The starting design is a 91-residue helical minibinder that rests mainly its third and fourth helices, and the loop between them, against a carrier domain-containing protein from Streptomycetaceae. All structures and binding outcomes here are computed, not measured.

Target sequence: MLTELKQHVARRLGLTPEEVFDGRPLSAVLVASPTAINSIDLLDAFAGALADTGFDDDVELPTMTLDHTAEDVVQALGRQLAPTAS

Starting design: SAAEKVAAARAEMKEVQKMGRADKITAFKKAVNKIVEEEPDPDVKIELFGVLLEYVGSVGPTRKKLLDIIPGVRNGNYDALRAFLAKFERQ

Predicted structure:
Amino acid sequence: MLTELKQHVARRLGLTPEEVFDGRPLSAVLVASPTAINSIDLLDAFAGALADTGFDDDVELPTMTLDHTAEDVVQALGRQLAPTAS
Amino acid sequence: SAAEKVAAARAEMKEVQKMGRADKITAFKKAVNKIVEEEPDPDVKIELFGVLLEYVGSVGPTRKKLLDIIPGVRNGNYDALRAFLAKFERQ
């Protein structure tokens, strides 16, 4: 599920998963992306990728400032979706 | 300049993030009104709303709600964003 999410995020940003999830801040990901111009495009890419992957409509996006990494965002989502929570 | 406005907005949102939930929501609503009323350049408005939306995650918008908000903001329609913030005021 999270591996698929990362693939859809990268695809929407016009990058490979390795380029997006390499530990650099989202500000650097923005500079690298041919499709994203500003923060709203990053938010759009993550929200759209959640829909592409089939996440629940009620999944909440975390705070994702340009100082965060893409991995930070996915880990926050993973904590919300904890596989053992039932 | 646009860059200076964006940097100032980011610094303001960092301070807003430290607030309690109700105060954050009030601050986000004030920031929306300020951008709408005071920024004449639509491209700068979108950048400023981008900054605001980076921090709105601290009040927990769903991915469905963000997919409603973002197209509106891009097109100068802030109804979905305003409705989202008004919903949390009633909690």
């Amino acid at each position: 599920m999270l591996t698929e999410l990362k693939q859809h995020v990268a695809r929407r940003l016009g990058l490979t998963p390795e380029e997006v999830f390499d530990g650099r801040p989202l500000s650097a990901v923005l500079v690298a992306s041919p499709t994203a111009i500003n923060s709203i495009d990053l938010l759009d890419a993550f929200a759209g990728a959640l829909a592409d992957t089939g996440f629940d409509d009620d999944v909440e996006l975390p705070t994702m400032t340009l100082d965060h990494t893409a991995e930070d965002v996915v880990q926050a989502l993973g904590r919300q979706l904890a596989p053992t929570a039932s | 300049s646009a860059a200076e406005k964006v940097a100032a907005a980011r610094a303001e949102m960092k301070e807003v993030q430290k607030m309690g939930r109700a105060d954050k929501i009030t601050a986000f609503k004030k920031a929306v009104n300020k951008i709408v009323e005071e920024e004449p350049d639509p491209d700068v408005k979108i950048e400023l709303f981008g900054v605001l939306l980076e921090y709105v995650g601290s009040v927990g918008p769903t991915r469905k709600k963000l997919l409603d908000i973002i197209p509106g903001v891009r097109n100068g329609n802030y109804d979905a964003l305003r409705a989202f913030l008004a919903k949390f005021e009633r909690q």

On binder helix 3, Glu54 hydrogen-bonds to target Ser39, Met64 and Leu66. On helix 4, Leu66, Leu67 and Ile70 cover a largely hydrophobic target patch that includes Ile40, Leu43, Ala47 and Leu61. To either side, binder Arg63 forms a salt bridge with target Asp57, and binder Arg74 pairs with target Asp41 and Asp44.

## Q17T

What does the replacement Q17T do in helix 1?

Prediction: The design is expected to be a much weaker binder than the start. Binder Gln17 only grazes target Thr63, yet with threonine the complex cannot be modelled reliably. The contacts do not explain this.

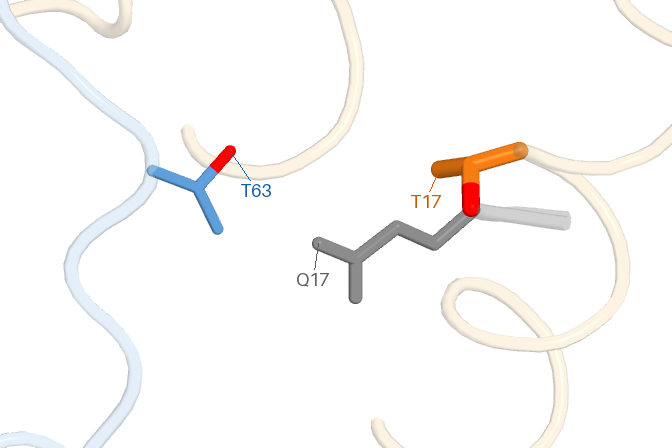
Q17T overlaid on the earlier pose near target Thr63, with the old side chain gray, the new orange and target residues blue. In every panel, a dashed line is a polar contact in that particular model; the discussion ignores those that don't recur across predictions.

## G50Y

How does helix 3 take G50Y?

Prediction: It is far inferior by the score. Binder Gly50 brushes target Ser39, Ile40 and Leu43, and no convincing complex emerges with tyrosine. There is probably no room for a ring.

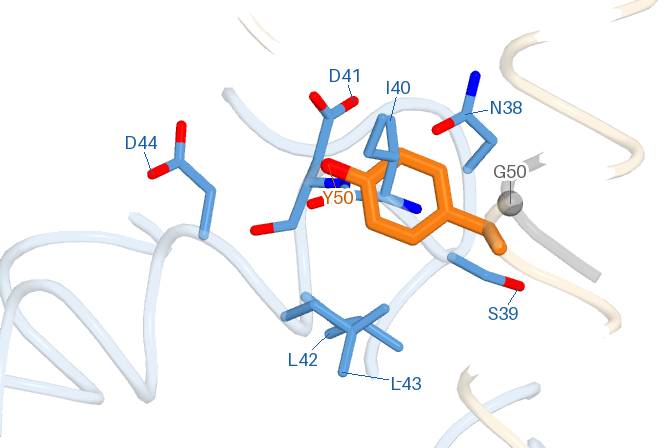
G50Y overlaid on the earlier pose, beside target Ser39, Ile40 and Leu43.

## L67V and I70A

What if L67V and I70A shorten two helix 4 side chains?

Prediction: The pair is predicted to impair binding severely, leaving the binder's placement uncertain. Its Leu67 met target Ala47, and its Ile70 met target Ile40, Leu43 and Asp44. Smaller residues may leave that surface poorly covered.

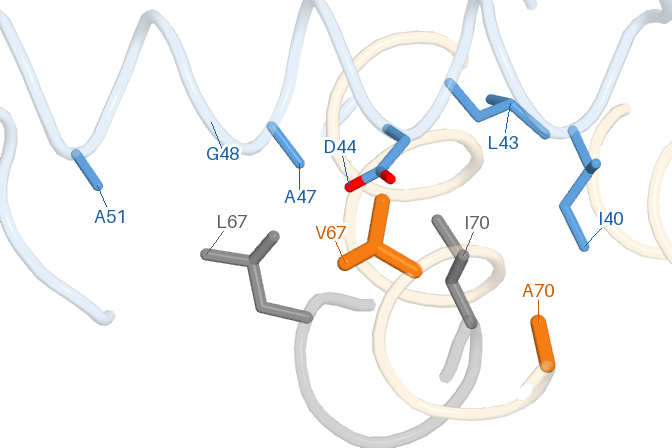
L67V and I70A overlaid on the earlier pose, facing target Ile40, Leu43 and Ala47.

## K64R and V73A

How do K64R and V73A fare on the same helix?

Prediction: Much weaker binding is expected, with no dependable arrangement. Binder Lys64 lay against target Asp57, and binder Val73 against target Ile40. Arginine keeps the charge and alanine removes hydrophobic surface, but their effects cannot be separated.

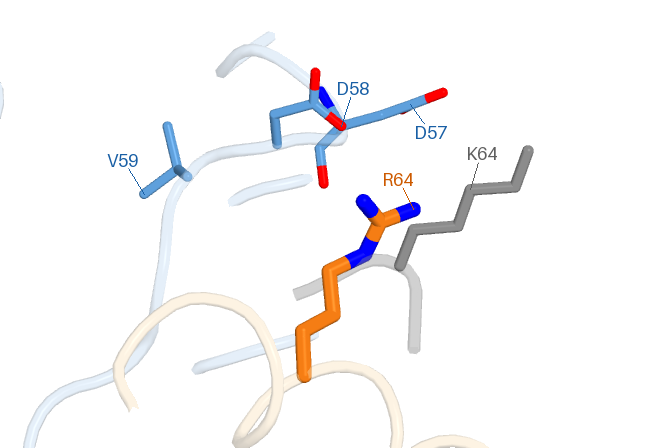
K64R overlaid on the earlier pose, near target Asp57, Asp58 and Val59.

## E54D

Does the shorter acid of E54D matter?

Prediction: This design is far inferior by the score and cannot be placed with confidence. Binder Glu54 reached target Ser39 and the backbone of target Leu66. Aspartate, one carbon shorter, probably cannot span those hydrogen bonds.

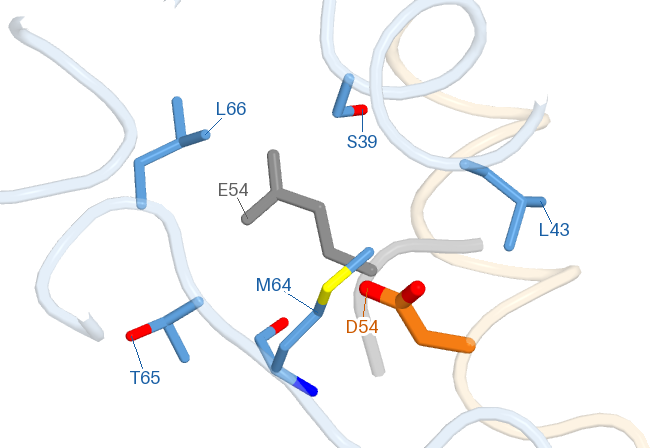
E54D beside target Ser39, Met64, Thr65 and Leu66.

## R10V and E54K

What follows from combining R10V with E54K?

Prediction: Binding is predicted to suffer greatly, and the complex is uncertain. Binder Arg10, on helix 1, touched target Leu66. Reversing the charge at position 54 plausibly disrupts its hydrogen bonds, though either replacement could contribute.

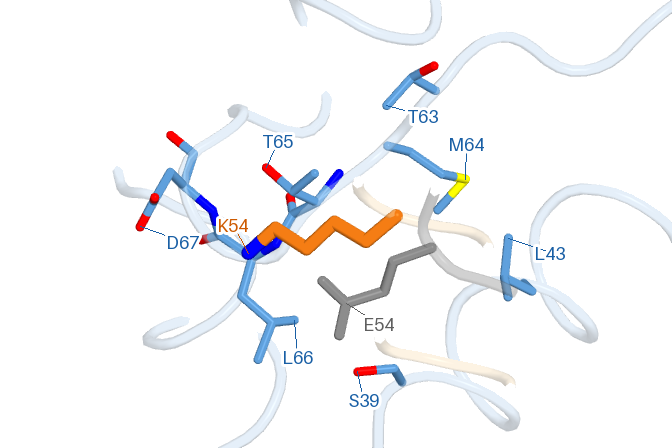
E54K overlaid on the earlier pose, near target Ser39, Thr65 and Leu66.

## K64D and L67Q

How does helix 4 respond to K64D with L67Q?

Prediction: The result is expected to be a far weaker binder, without a trustworthy pose. An acid replaces the lysine beside target Asp57, and a polar amide replaces the leucine over target Ala47. Charge repulsion and poorer hydrophobic contact are both possible.

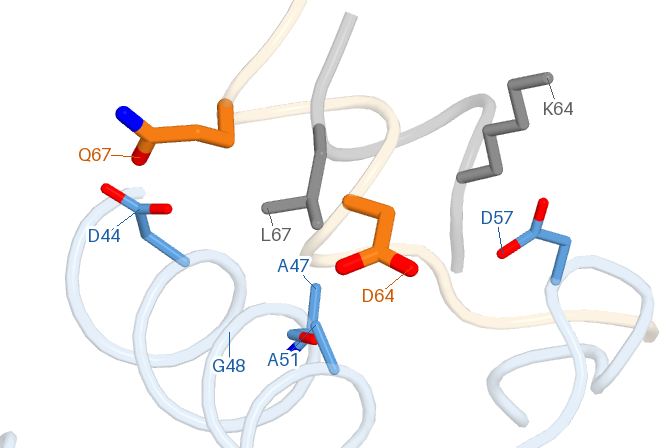
K64D and L67Q overlaid on the earlier pose, near target Asp57 and Ala47.

## R10F and P61M

What about R10F with the loop replacement P61M?

Prediction: The design is about level with the start by the score and is not kept. Binder Met61 retains proline's backbone hydrogen bond with target Leu61, while binder Phe10 loses arginine's contact with target Leu66. Gains and losses elsewhere may cancel.

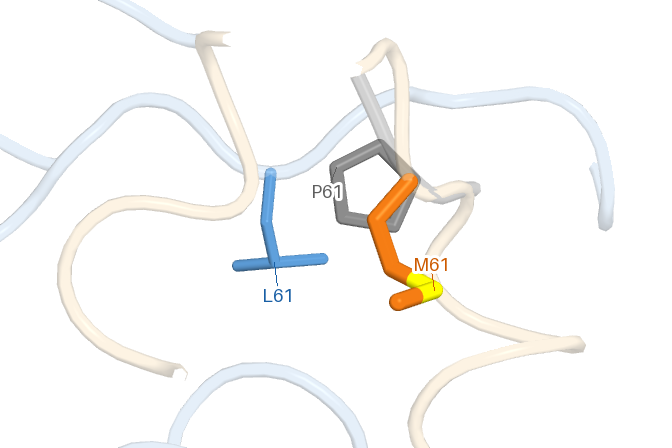
P61M next to target Leu61.

## L53S and L67F

Where does pairing L53S with L67F lead?

Prediction: It is predicted to impair binding sharply, with no reliable fit. Serine may uncover target Ile40, which binder Leu53 touched, and phenylalanine may crowd target Ala47.

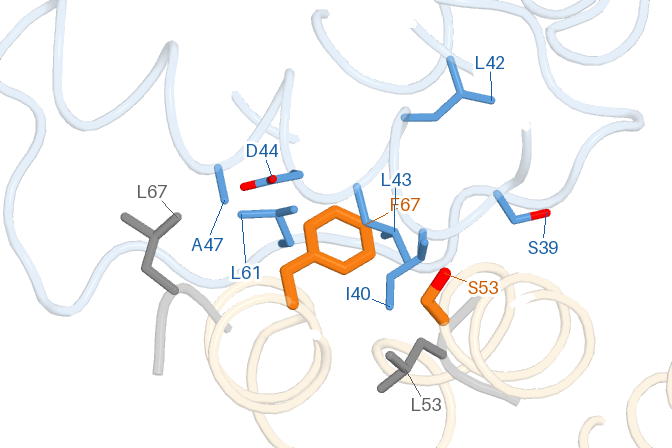
L53S and L67F overlaid on the earlier pose, near target Ile40, Leu43 and Ala47.

## P61M and F88K

What happens when P61M comes with F88K in helix 5?

Prediction: This is expected to be a much stronger binder, and it becomes the current lead. Binder Met61 keeps the backbone bond to target Leu61, and binder Lys88, like the phenylalanine before it, makes no lasting target contact.

The hydrogen bond to target Thr63 moves from binder Ser58 to Gly57. Binder Tyr55 now touches that threonine too, and binder Arg63 reaches target Ala47. The interface may have settled differently, but neither replacement is tested alone, and the contacts do not explain so large a gain.

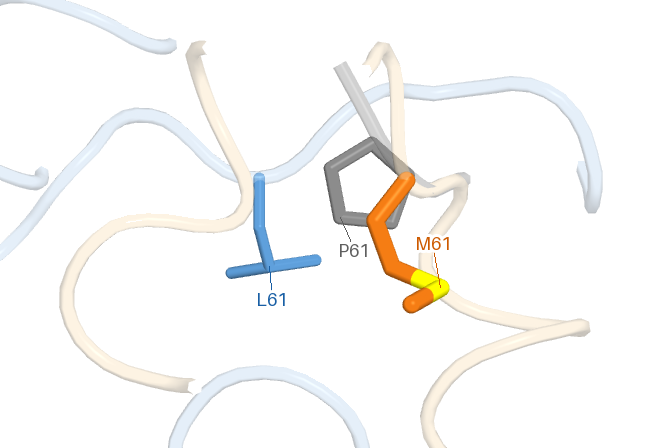
P61M beside target Leu61.

## K64G

What does removing a side chain with K64G do?

Prediction: Expected binding is essentially unchanged, and the current lead keeps Lys64. Glycine gives up the packing against target Asp57 but preserves the backbone hydrogen bond to it, suggesting that the side chain adds little.

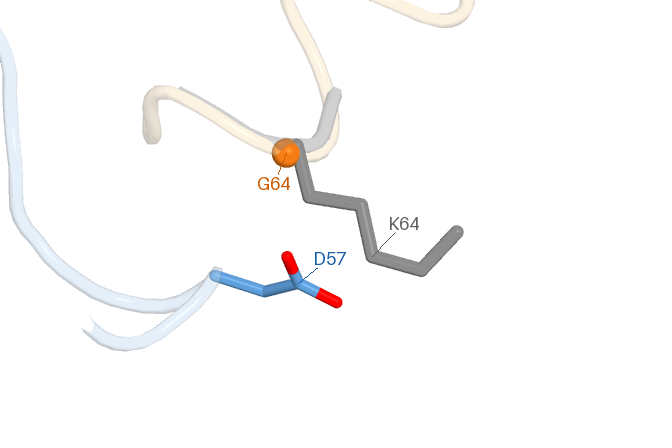
K64G beside target Asp57.

## E54I

How does the hydrophobic replacement E54I compare?

Prediction: It is inferior to the current lead by the score. Isoleucine nestles against target Ser39, Leu43, Thr65 and Leu66, but all of glutamate's hydrogen bonds disappear. The extra packing apparently cannot make up for them.

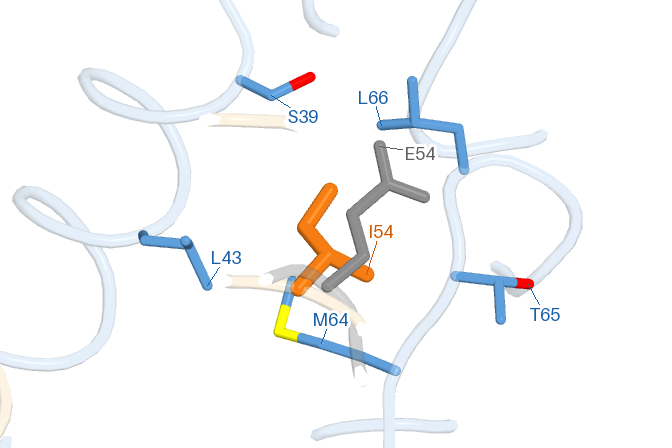
E54I among target Ser39, Leu43, Thr65 and Leu66.

## G20S and I46Q

What comes of G20S in a loop and I46Q in helix 3?

Prediction: Together they are predicted to improve binding, and both join the current lead. Binder position 20 has no persistent target contact before or after. Binder Gln46 only skims target Ile40, where isoleucine sat snugly, while binder Arg74 gains contact there. This exchange does not clearly explain the improvement.

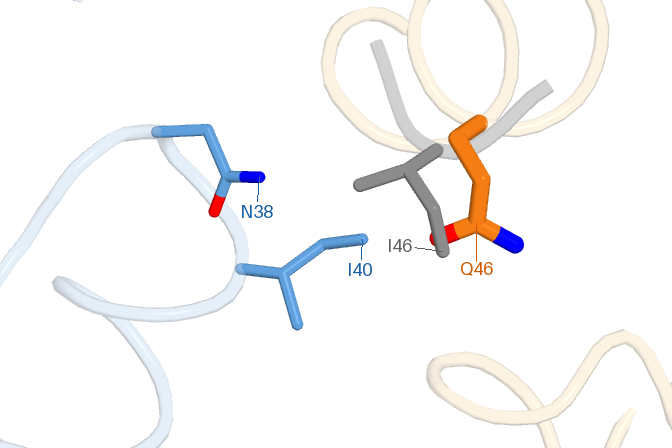
I46Q near target Asn38 and Ile40.

## M61L and K64N

What do M61L and K64N change around the start of helix 4?

Prediction: The design is far inferior by the score. Both positions keep their backbone bonds, to target Leu61 and Asp57 respectively. The cost may be indirect: despite gains elsewhere, binder Arg63, Leu67 and Ile70 lose contacts with target Asp56, Gly48 and Ile40, in that order.

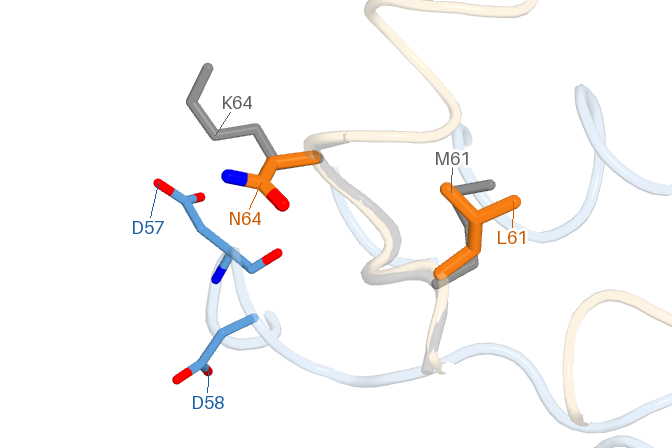
M61L and K64N near target Asp57 and Asp58.

## Y55T and L66M

How does Y55T fare alongside L66M?

Prediction: A weaker binder is expected. Binder Met66 adds target Ala47 to leucine's contacts, but binder Thr55 scarcely reaches target Thr63 and Thr65, which tyrosine covered. Binder Glu54 and Gly57 each lose a hydrogen bond, so helix 3 may be less well seated.

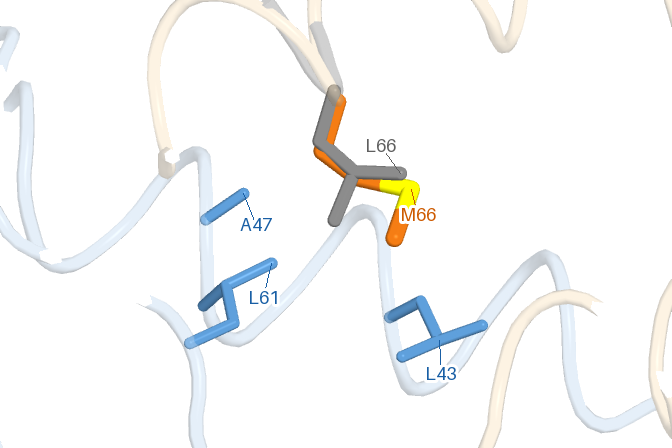
L66M facing target Leu43, Ala47 and Leu61.

## L66H

What does L66H do by itself?

Prediction: It is predicted to impair binding. Histidine keeps leucine's contacts with target Leu43 and Leu61 and adds a hydrogen bond to target Asp44. However, binder Glu54 loses its bond to target Ser39, as does binder Arg63 to target Asp56. A polar ring in this hydrophobic patch may shift the surrounding fit.

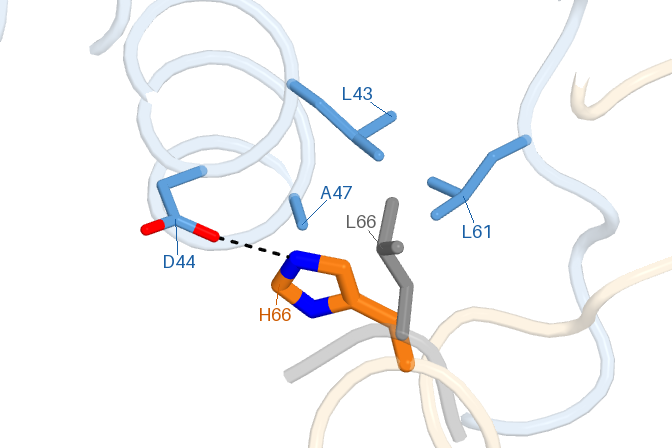
L66H among target Leu43, Asp44, Ala47 and Leu61.

## G57L

What if G57L adds a side chain near the end of helix 3?

Prediction: The design is superior by the score and becomes the current lead. Glycine's backbone bond to target Thr63 gives way to leucine resting against target Leu61. That hydrophobic contact probably helps outweigh the loss, along with a regained salt bridge from binder Lys14 to target Asp67.

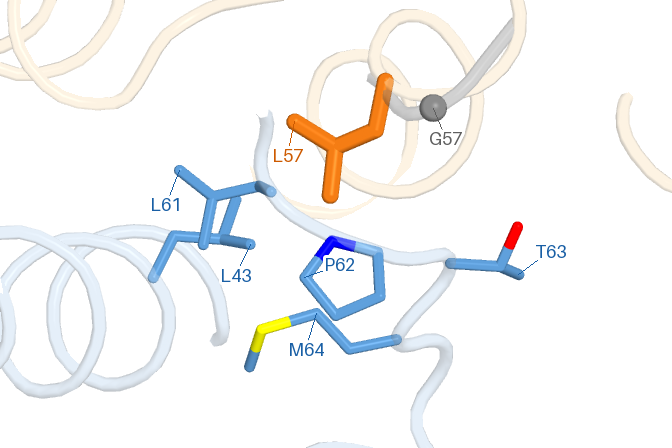
G57L near target Leu43, Leu61 and Thr63.

## E47A and R63A

What is the effect of two alanines, E47A and R63A?

Prediction: Binding is expected to be much weaker. Binder position 47 only grazes target Asn38 either way. Binder Ala63 loses arginine's salt bridge to target Asp57, hydrogen bond to target Phe55 and contact with target Ala51. Those losses are the likelier cause, though R63A is not tested alone.

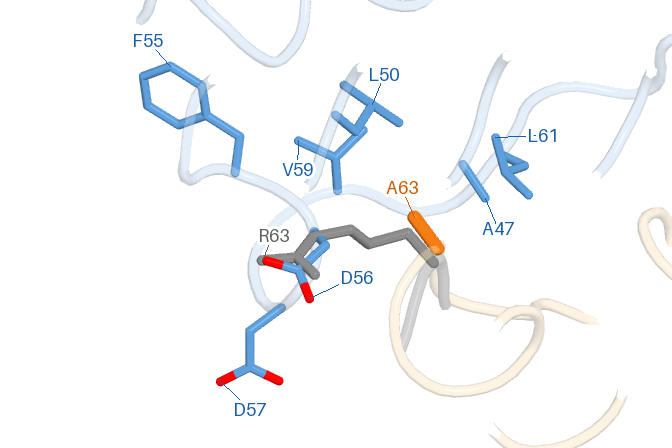
R63A near target Leu50, Phe55, Asp56 and Asp57.

## L67Y and I70L

How do L67Y and I70L suit helix 4?

Prediction: They are predicted to impair binding and are not kept. Binder Tyr67 adds hydrogen bonds to target Asp44 and Gly48, but binder Leu70 misses target Ile40 and Leu43, and binder Arg63 loses two bonds to the target backbone. The new polar contacts seem insufficient compensation.

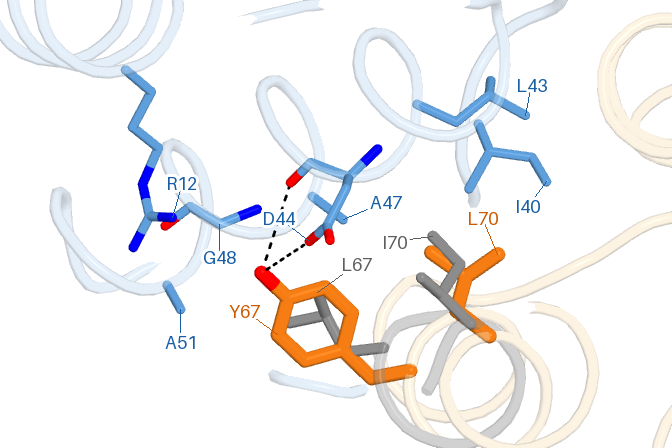
L67Y and I70L facing target Ile40, Leu43, Asp44 and Gly48.

## What the predictions favor

The best design overall carries G20S, I46Q, G57L, P61M and F88K, and is expected to be a much stronger binder than the start.

Final design: SAAEKVAAARAEMKEVQKMSRADKITAFKKAVNKIVEEEPDPDVKQELFGVLLEYVLSVGMTRKKLLDIIPGVRNGNYDALRAFLAKKERQ

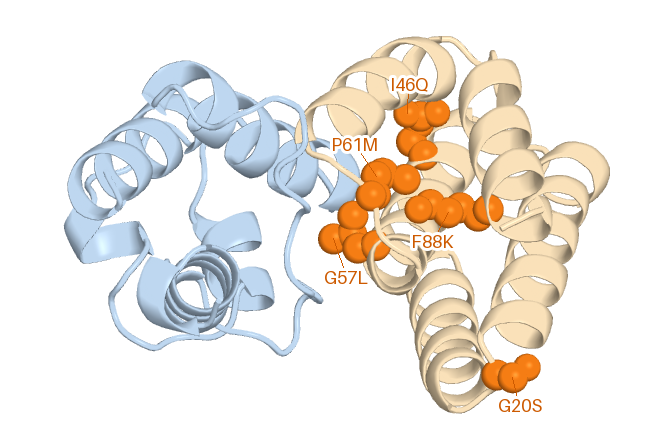
The final complex, with the target pale blue, the binder pale orange and side chains that differ from the start as orange spheres.

The predictions favor a hydrophobic center, with binder Leu57, Leu66, Leu67 and Ile70 covering target Ile40, Leu43, Ala47 and Leu61. Around it they favor long polar side chains: glutamate at binder position 54 to reach target Ser39, and probably arginine at 63 to engage target Asp57 and its loop. Binder Tyr55 against target Thr65 and binder Arg74 against target Asp41 and Asp44 complete the modelled interface. Binder Met61 with Lys88, and Ser20 with Gln46, are supported only as pairs.

On the binder, the predictions argue against a bulky ring at 50, threonine at 17, a shorter or hydrophobic residue at 54, and histidine at 66. Every combination that alters its Leu67 or Ile70 also fares worse, and new hydrogen bonds in this hydrophobic center do not appear to repay the contacts lost around them.